Mutating an antibody Fv against an anti-sigma factor antagonist

Target, the anti-sigma factor antagonist: MPRPAEHPSDRDGEGDEERGGLHVVTGREGATRVVTVTGELDHDTGDVLRRALALPADEGPEDEGLERIVVDLTGLRFCDSTGLNILLRTRLDAETAGLRMELAGPRPVVARLFALTGVDGVLRIHPDLGAALRAPRPVADAPPSDGD

Starting Fv, with heavy and light chains each numbered sequentially: VH: EVQLQQSGPELVQPGASVKISCKTSGYTSKYNPIHWVKQSHGKSLEWIGGIVPGTDKTSYKQSFKDKATLTVDKSSSTAYMELNSLTSEDSAVYYCATQKLLYWGQGTLVTVSA VL: DILLTQSPAILSVSPGERVSFSCRASQSIDDYLHWFQQRINGSPRLLIEYAKSLASGIPSRFSGSGSGTDFTLTINSVESEDIADYYCQQDFSTPWTFGSGTKLEIK

Structure prediction before any mutation:
Amino acid sequence: MPRPAEHPSDRDGEGDEERGGLHVVTGREGATRVVTVTGELDHDTGDVLRRALALPADEGPEDEGLERIVVDLTGLRFCDSTGLNILLRTRLDAETAGLRMELAGPRPVVARLFALTGVDGVLRIHPDLGAALRAPRPVADAPPSDGD
Amino acid sequence: EVQLQQSGPELVQPGASVKISCKTSGYTSKYNPIHWVKQSHGKSLEWIGGIVPGTDKTSYKQSFKDKATLTVDKSSSTAYMELNSLTSEDSAVYYCATQKLLYWGQGTLVTVSA
Amino acid sequence: DILLTQSPAILSVSPGERVSFSCRASQSIDDYLHWFQQRINGSPRLLIEYAKSLASGIPSRFSGSGSGTDFTLTINSVESEDIADYYCQQDFSTPWTFGSGTKLEIK
């Protein structure tokens, strides 16, 4: 059972059990930062994910050897256009910084949204986290990202 | 504490070049860009571009692609912006800022003499 | 380029009054709208990020609202230290753009 994110909500008195919140847990597996997302991703909850995906502002030894970010979406029940934009912006920022960003385990509803919007054409999507962690490192051929 | 310290004011002749420095402390990330912003007298702020220290990748507003050159010296934690072929239209205060424009330098006044 | 239109150009109020600043985007920018304060001779200072989120160290009398194209910055009770120019800025797409600003004056 993944632990929910400890990052505070941007709304006072958040404990949004009635609506379902967003919970984010961050970890590291070798050269991969794993960000596990549970709940609903929308304009009210997006800041939690933005903070979890933020690249280090001041690097320590624990940041050495980072090569990619994998967002585990197996617990994500809902994603709106705000959520899509967060994922797409994070991909652009990561690639500009020399990191890769990939997704794992979207549920059918979220996967359908990705297909309709073309997200699956720009972000590599694995069936689950295990598959993502086992996948071979691709050749670096991503287009340059310079803040289009 | 994050601090961005910019080089001092410049008074230059038309056609010259100027190189403005921006030394960061408490903000040494190779992942996060340093941005540059122009503010002309009586005018709004205008984003010039940004540079990511770890990759040296740059992004420019199209109108500045032939005017400004962004570089970084990682060993000194100093970002630079060079402005070339100066005209009176380039007279402004120039700021450096961190990612998301969260922390700003004090600004560098560039005056191009008529 | 995404145009940000701020109105009014000047707000003139008495201390303790509630004021609101308007910013309209020429196309939807979701919540990628940020508010800055610039006091005379000072550098810009981030107040609100992503339309509604108060930046660290900013007093709670400041708040933001809006999404899409219409955004509002509000000061619940104006203080003399709030005399400044206020700018909205978008980073939804490059080039990043700023509004032309609203000057806040105290009567």

All structures and binding effects described here were computed, and none was measured.

Trial 1. With heavy-chain G54R, the Fv was expected to be a much weaker binder than the starting design, which served as the template. Heavy-chain G54, in CDR-H2, had made no steady contact with the target, and the arginine variant could not be placed on the target with confidence. Replacing glycine adds bulk and restricts the backbone, but no contacts were available to show whether either mattered. The template was unchanged.

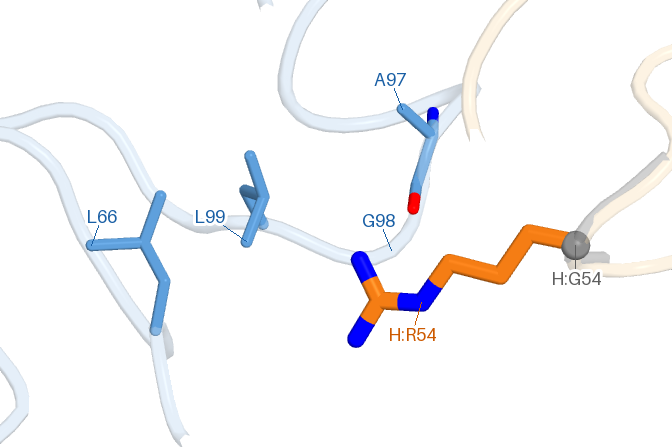
Heavy-chain G54R laid onto the template's pose near target L66, A97, G98 and L99, with the old side chain in gray, the new one in orange and target residues in blue. Here and below, any dashes link polar atoms that lie close in one sampled model; the text follows the consensus of the predictions, so the two can differ.

Trial 2. Light-chain F92Y gave a variant that was expected to be a weaker binder. The backbone of light-chain F92, in CDR-L3, had formed a hydrogen bond with target R89, whereas the tyrosine only grazed that residue. Since the mutation added just a hydroxyl, a small displacement of the loop may have broken the bond. Light-chain K52 gained a hydrogen bond to target H43, apparently too little compensation, and the mutation was dropped.

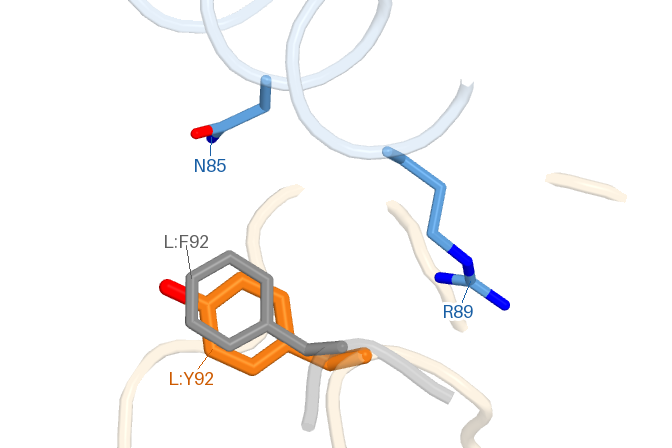
Light-chain F92Y with target N85 and R89.

Trial 3. Heavy-chain Y31L and S59D, together with light-chain D91Q, were expected to make a much weaker binder, and no reliable pose emerged. In the template, heavy-chain Y31 of CDR-H1 had rested against target L55, P56, E59, A97 and L99, a largely nonpolar patch. Heavy-chain S59 of CDR-H2 had bonded to the backbone of target G147, and light-chain D91 of CDR-L3 had held target R89 through a salt bridge and a backbone hydrogen bond. Leucine offers less surface than tyrosine, aspartate added a charge near the target's acidic tail, and glutamine cannot form a salt bridge. Any of these could have contributed, and none was kept.

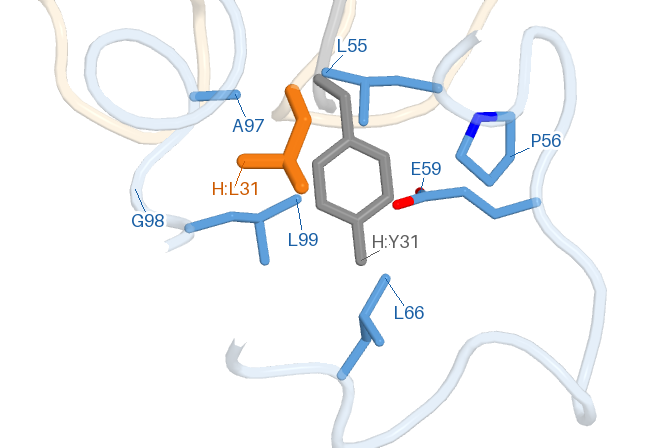
Heavy-chain Y31L laid onto the template's pose, with target L55, P56, E59, L66, A97, G98 and L99.

Trial 4. After light-chain S53N, the design was expected to be a stronger binder. Serine at this CDR-L2 position had formed a hydrogen bond with target D47, and asparagine preserved it. In addition, the neighboring light-chain K52 now made a salt bridge with the same aspartate. The longer amide side chain may have allowed a spacing at which both residues could engage this acidic spot on a target helix. The variant became the template.

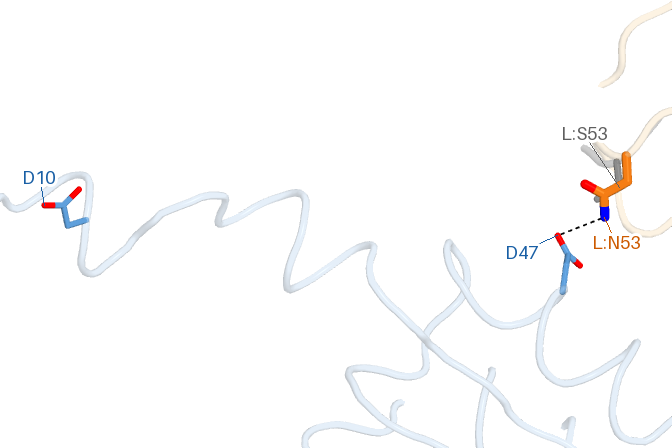
Light-chain S53N with target D10 and D47.

Trial 5. Heavy-chain N32Y and G54R, combined with light-chain Y32F, produced what was expected to be a stronger binder. In CDR-H1, heavy-chain N32 had bonded to the backbone of target P56. The tyrosine instead bonded to the backbone of target L55 and packed against that leucine, using both its polar and nonpolar character. Heavy-chain R54 reached the backbone of target A97 and G98, where glycine had made no lasting contact. In CDR-L1, light-chain Y32 had by now only brushed target R50, N85, I86 and R89, while phenylalanine settled against N85 and R89. Light-chain D91 also gained packing against target R89. The credit could not be divided, although the contrast with trial 1 suggested that the effect of the arginine depended on its surroundings. All three mutations entered the template.

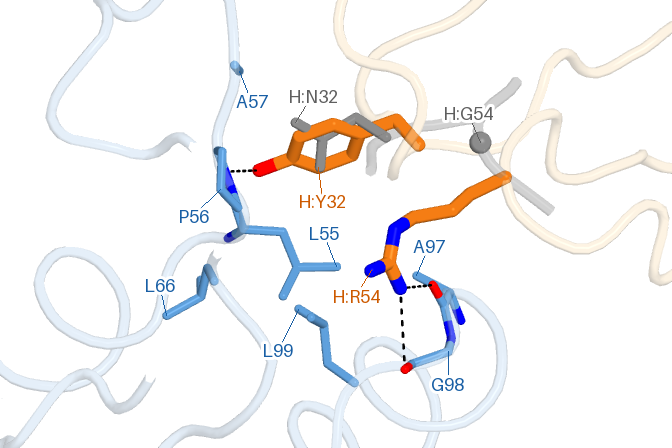
Heavy-chain N32Y and G54R with target L55, P56, A57, L66, A97, G98 and L99.

Trial 6. The variant carrying heavy-chain T28S, Y31F and R54N was expected to be a much weaker binder. In CDR-H1, heavy-chain T28 had been only marginally in contact with target D58, and the serine lay against target E59. Phenylalanine covered the same target residues as tyrosine had: L55, P56, A97 and L99. The shorter asparagine kept the hydrogen bond to the backbone of target A97 but lost the one to G98, and heavy-chain K57 lost its bond to the backbone of target E95. These modest changes did not readily explain so large a drop or identify its source. The template stayed as it was.

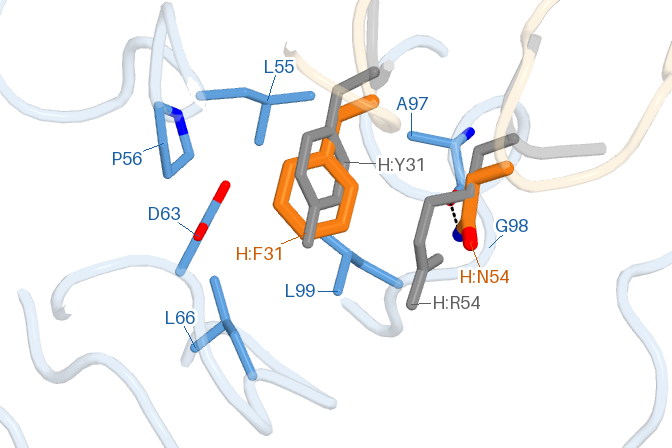
Heavy-chain Y31F and R54N with target L55, P56, D63, L66, A97, G98 and L99.

Trial 7. Light-chain Y50E was expected to make the Fv a much weaker binder. The tyrosine, in CDR-L2, had packed against target R50, and the glutamate variant had no dependable pose. Pairing an acid with an arginine can look attractive, but it meant giving up a ring that could lie along the arginine side chain. It also placed a negative charge in the vicinity of target D47. Either cost might have contributed, and the tyrosine was retained.

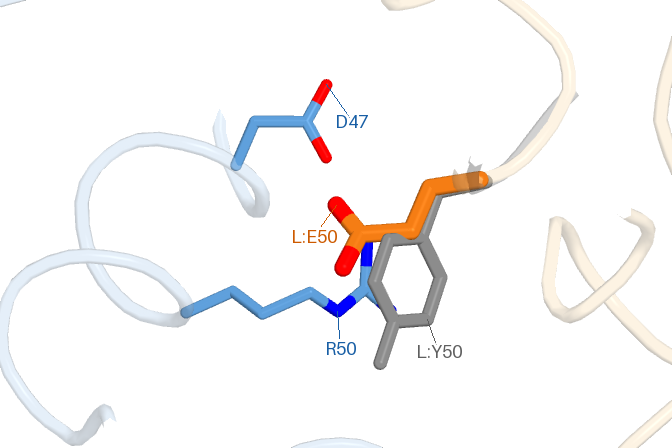
Light-chain Y50E laid onto the template's pose, with target D47 and R50.

Trial 8. With light-chain D30E, a much weaker binder was expected. The aspartate, in CDR-L1, had formed a hydrogen bond with target N85, which glutamate scarcely reached. The pose shifted, and heavy-chain K57 lost its bond to the backbone of target E95. Both acids carry the same charge, so the likely problem was the extra methylene, which would misplace the carboxylate against the target helix. The mutation was discarded.

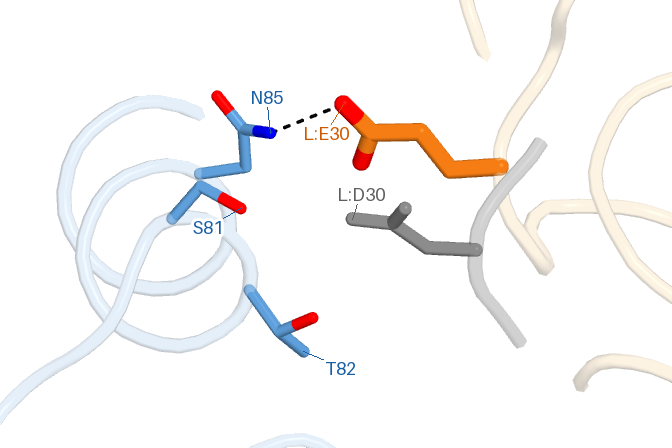
Light-chain D30E with target S81, T82 and N85.

Trial 9. Heavy-chain R54G, a return to the original residue, was expected to leave an equally strong binder, or nearly so. The hydrogen bonds to the backbone of target A97 and G98 disappeared, as did the packing of heavy-chain V52 against target A97. Those contacts therefore seemed to add little net benefit, perhaps because fixing a long, flexible side chain in place has its own cost. By inference, the gain in trial 5 came mainly from one or both of the other mutations. The template kept its arginine.

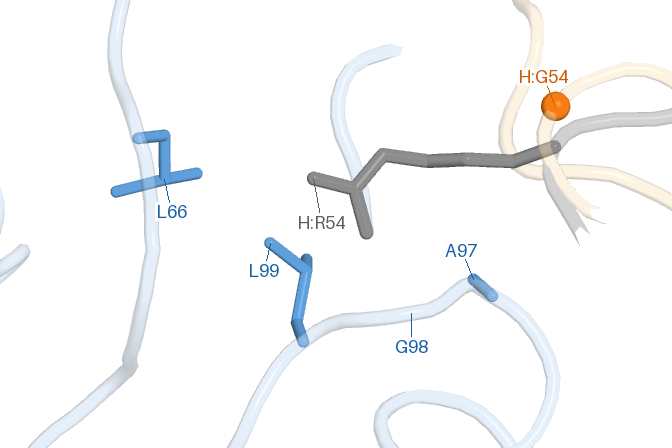
Heavy-chain R54G with target L66, A97, G98 and L99.

Trial 10. Heavy-chain T28N and Y31W, made alongside light-chain Y50P, yielded a design expected to be a much weaker binder. Its position on the target was uncertain. Heavy-chain T28 had hardly touched target D58, but heavy-chain Y31 had covered target L55, P56, A97 and L99, and light-chain Y50 had lain against target R50. Tryptophan may have been too large for the first site, while proline removed the aromatic ring from the second and could have distorted CDR-L2. The effects could not be separated, and all three mutations were set aside.

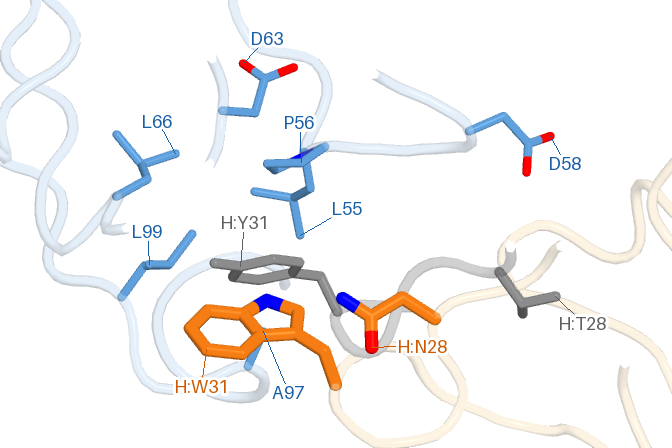
Heavy-chain Y31W and T28N laid onto the template's pose, with target L55, P56, D58, D63, L66, A97 and L99.

Trial 11. The light-chain Y50L variant was expected to be a much weaker binder. Leucine made only glancing contact with target R50, where tyrosine had packed. Light-chain N53 also lost its hydrogen bond to target D47, light-chain F32 its packing against target N85, and heavy-chain K57 its bond to the backbone of target E95. Read with trial 7, this suggested that neither negative charge nor hydrophobicity could replace the tyrosine, whose flat ring probably helped seat the surrounding interface. The template was retained.

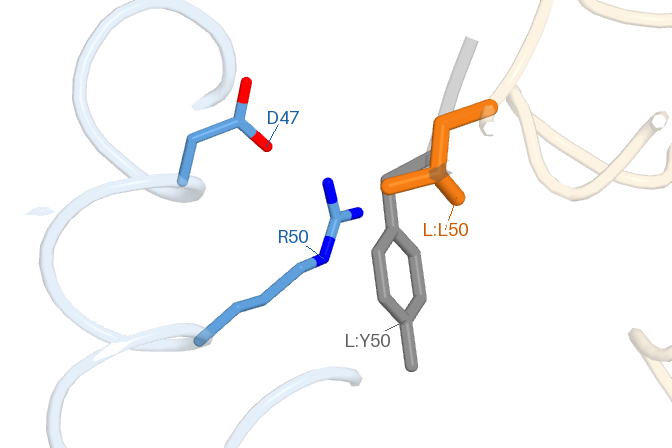
Light-chain Y50L with target D47 and R50.

Trial 12. Heavy-chain S29N led to a design expected to be a weaker binder. Like serine, the asparagine in CDR-H1 bonded to the backbone of target P56 and packed against target A57. The losses lay in CDR-H2, where heavy-chain V52 and T55 no longer packed against target A97. The larger side chain may have satisfied its own partners while nudging the neighboring loop away from the target. Serine stayed in the template.

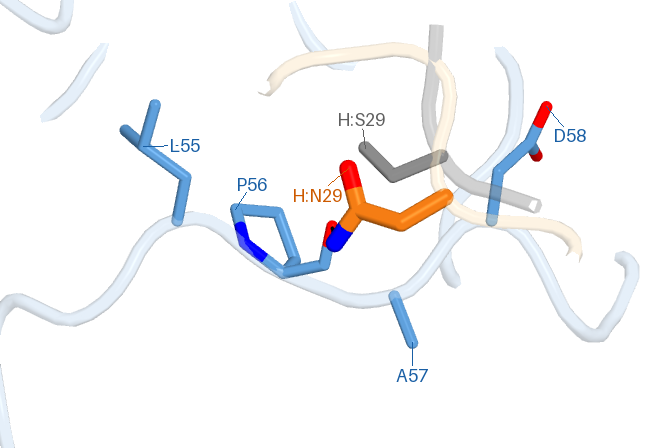
Heavy-chain S29N with target L55, P56, A57 and D58.

Trial 13. Together, heavy-chain Y27H, R54E and K57S were expected to give a much weaker binder, for which no trustworthy pose was found. Heavy-chain Y27, in CDR-H1, had packed against target D58 and E59 and bonded to the backbone of E59. Heavy-chain R54 had bonded to the backbone of target A97 and G98, while heavy-chain K57 of CDR-H2 had bonded to the backbone of target E95 and rested on T96. The mutations shrank a ring, removed two positive charges and introduced a negative one, plausibly a poor match for backbone carbonyls and nearby acids. No single mutation could be blamed, and none was carried forward.

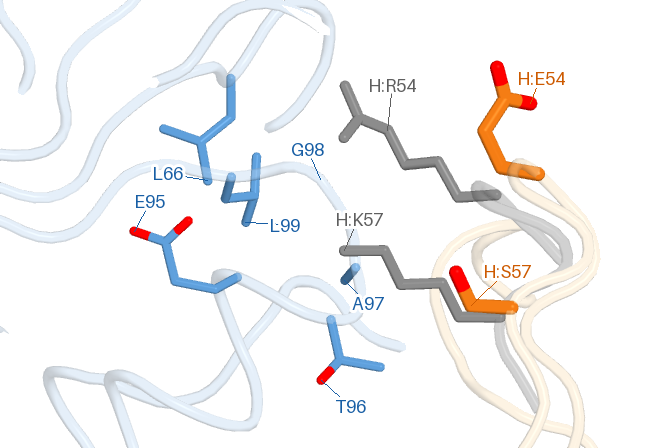
Heavy-chain R54E and K57S laid onto the template's pose, with target L66, E95, T96, A97, G98 and L99.

Trial 14. With light-chain W96Y, the Fv was expected to be a stronger binder. Tryptophan and tyrosine at this CDR-L3 position both made only faint contact with target R89, so direct contacts did not explain the gain. The position usually lies near the junction of the two variable domains, where a smaller ring might have helped adjacent loops settle. The mutation was kept.

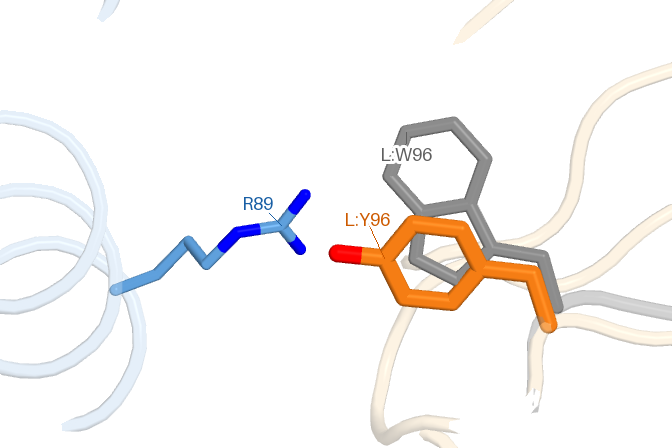
Light-chain W96Y with target R89.

The best design overall carried heavy-chain N32Y and G54R and light-chain Y32F, S53N and W96Y. It had a confidently modelled interface and was expected to be a much stronger binder than the starting Fv.

Final sequence: VH: EVQLQQSGPELVQPGASVKISCKTSGYTSKYYPIHWVKQSHGKSLEWIGGIVPRTDKTSYKQSFKDKATLTVDKSSSTAYMELNSLTSEDSAVYYCATQKLLYWGQGTLVTVSA VL: DILLTQSPAILSVSPGERVSFSCRASQSIDDFLHWFQQRINGSPRLLIEYAKNLASGIPSRFSGSGSGTDFTLTINSVESEDIADYYCQQDFSTPYTFGSGTKLEIK

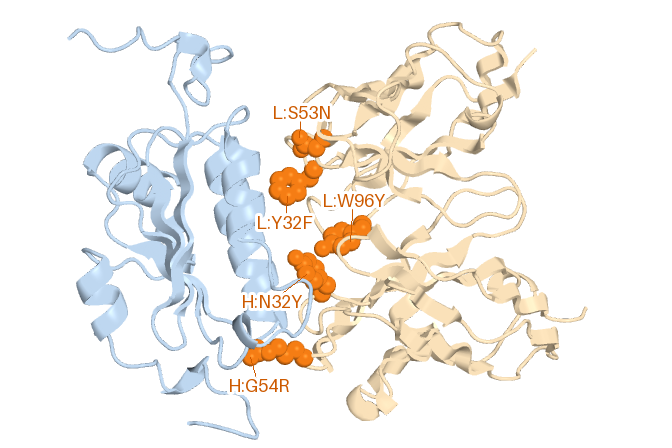
The final complex, with the target in pale blue, the Fv in pale orange and side chains that differ from the start as orange spheres.

On the heavy chain, the predictions favored tyrosines at positions 31 and 32 against the nonpolar patch around target L55, although neither was tested alone, and a small serine at 29 beside target P56 and A57. Heavy-chain V52, T55 and K57 covered target E95 to A97, and K100 paired with target D93. Once the trial 5 mutations were in place, heavy-chain position 54 accepted arginine or glycine.

On the light chain, the predictions favored a short acid at 30 for target T82 and N85, tyrosine at 50 against target R50, and asparagine at 53 alongside K52 for target D47. Light-chain D31 paired with target R50, though close to the like charge of target D47. Around target R89, the preferred arrangement had light-chain F32 and the salt-bridging D91, with phenylalanine at 92 and tyrosine at 96. The changes to avoid were replacing light-chain Y50 with glutamate or leucine, lengthening light-chain D30 or heavy-chain S29, and adding a hydroxyl to light-chain F92.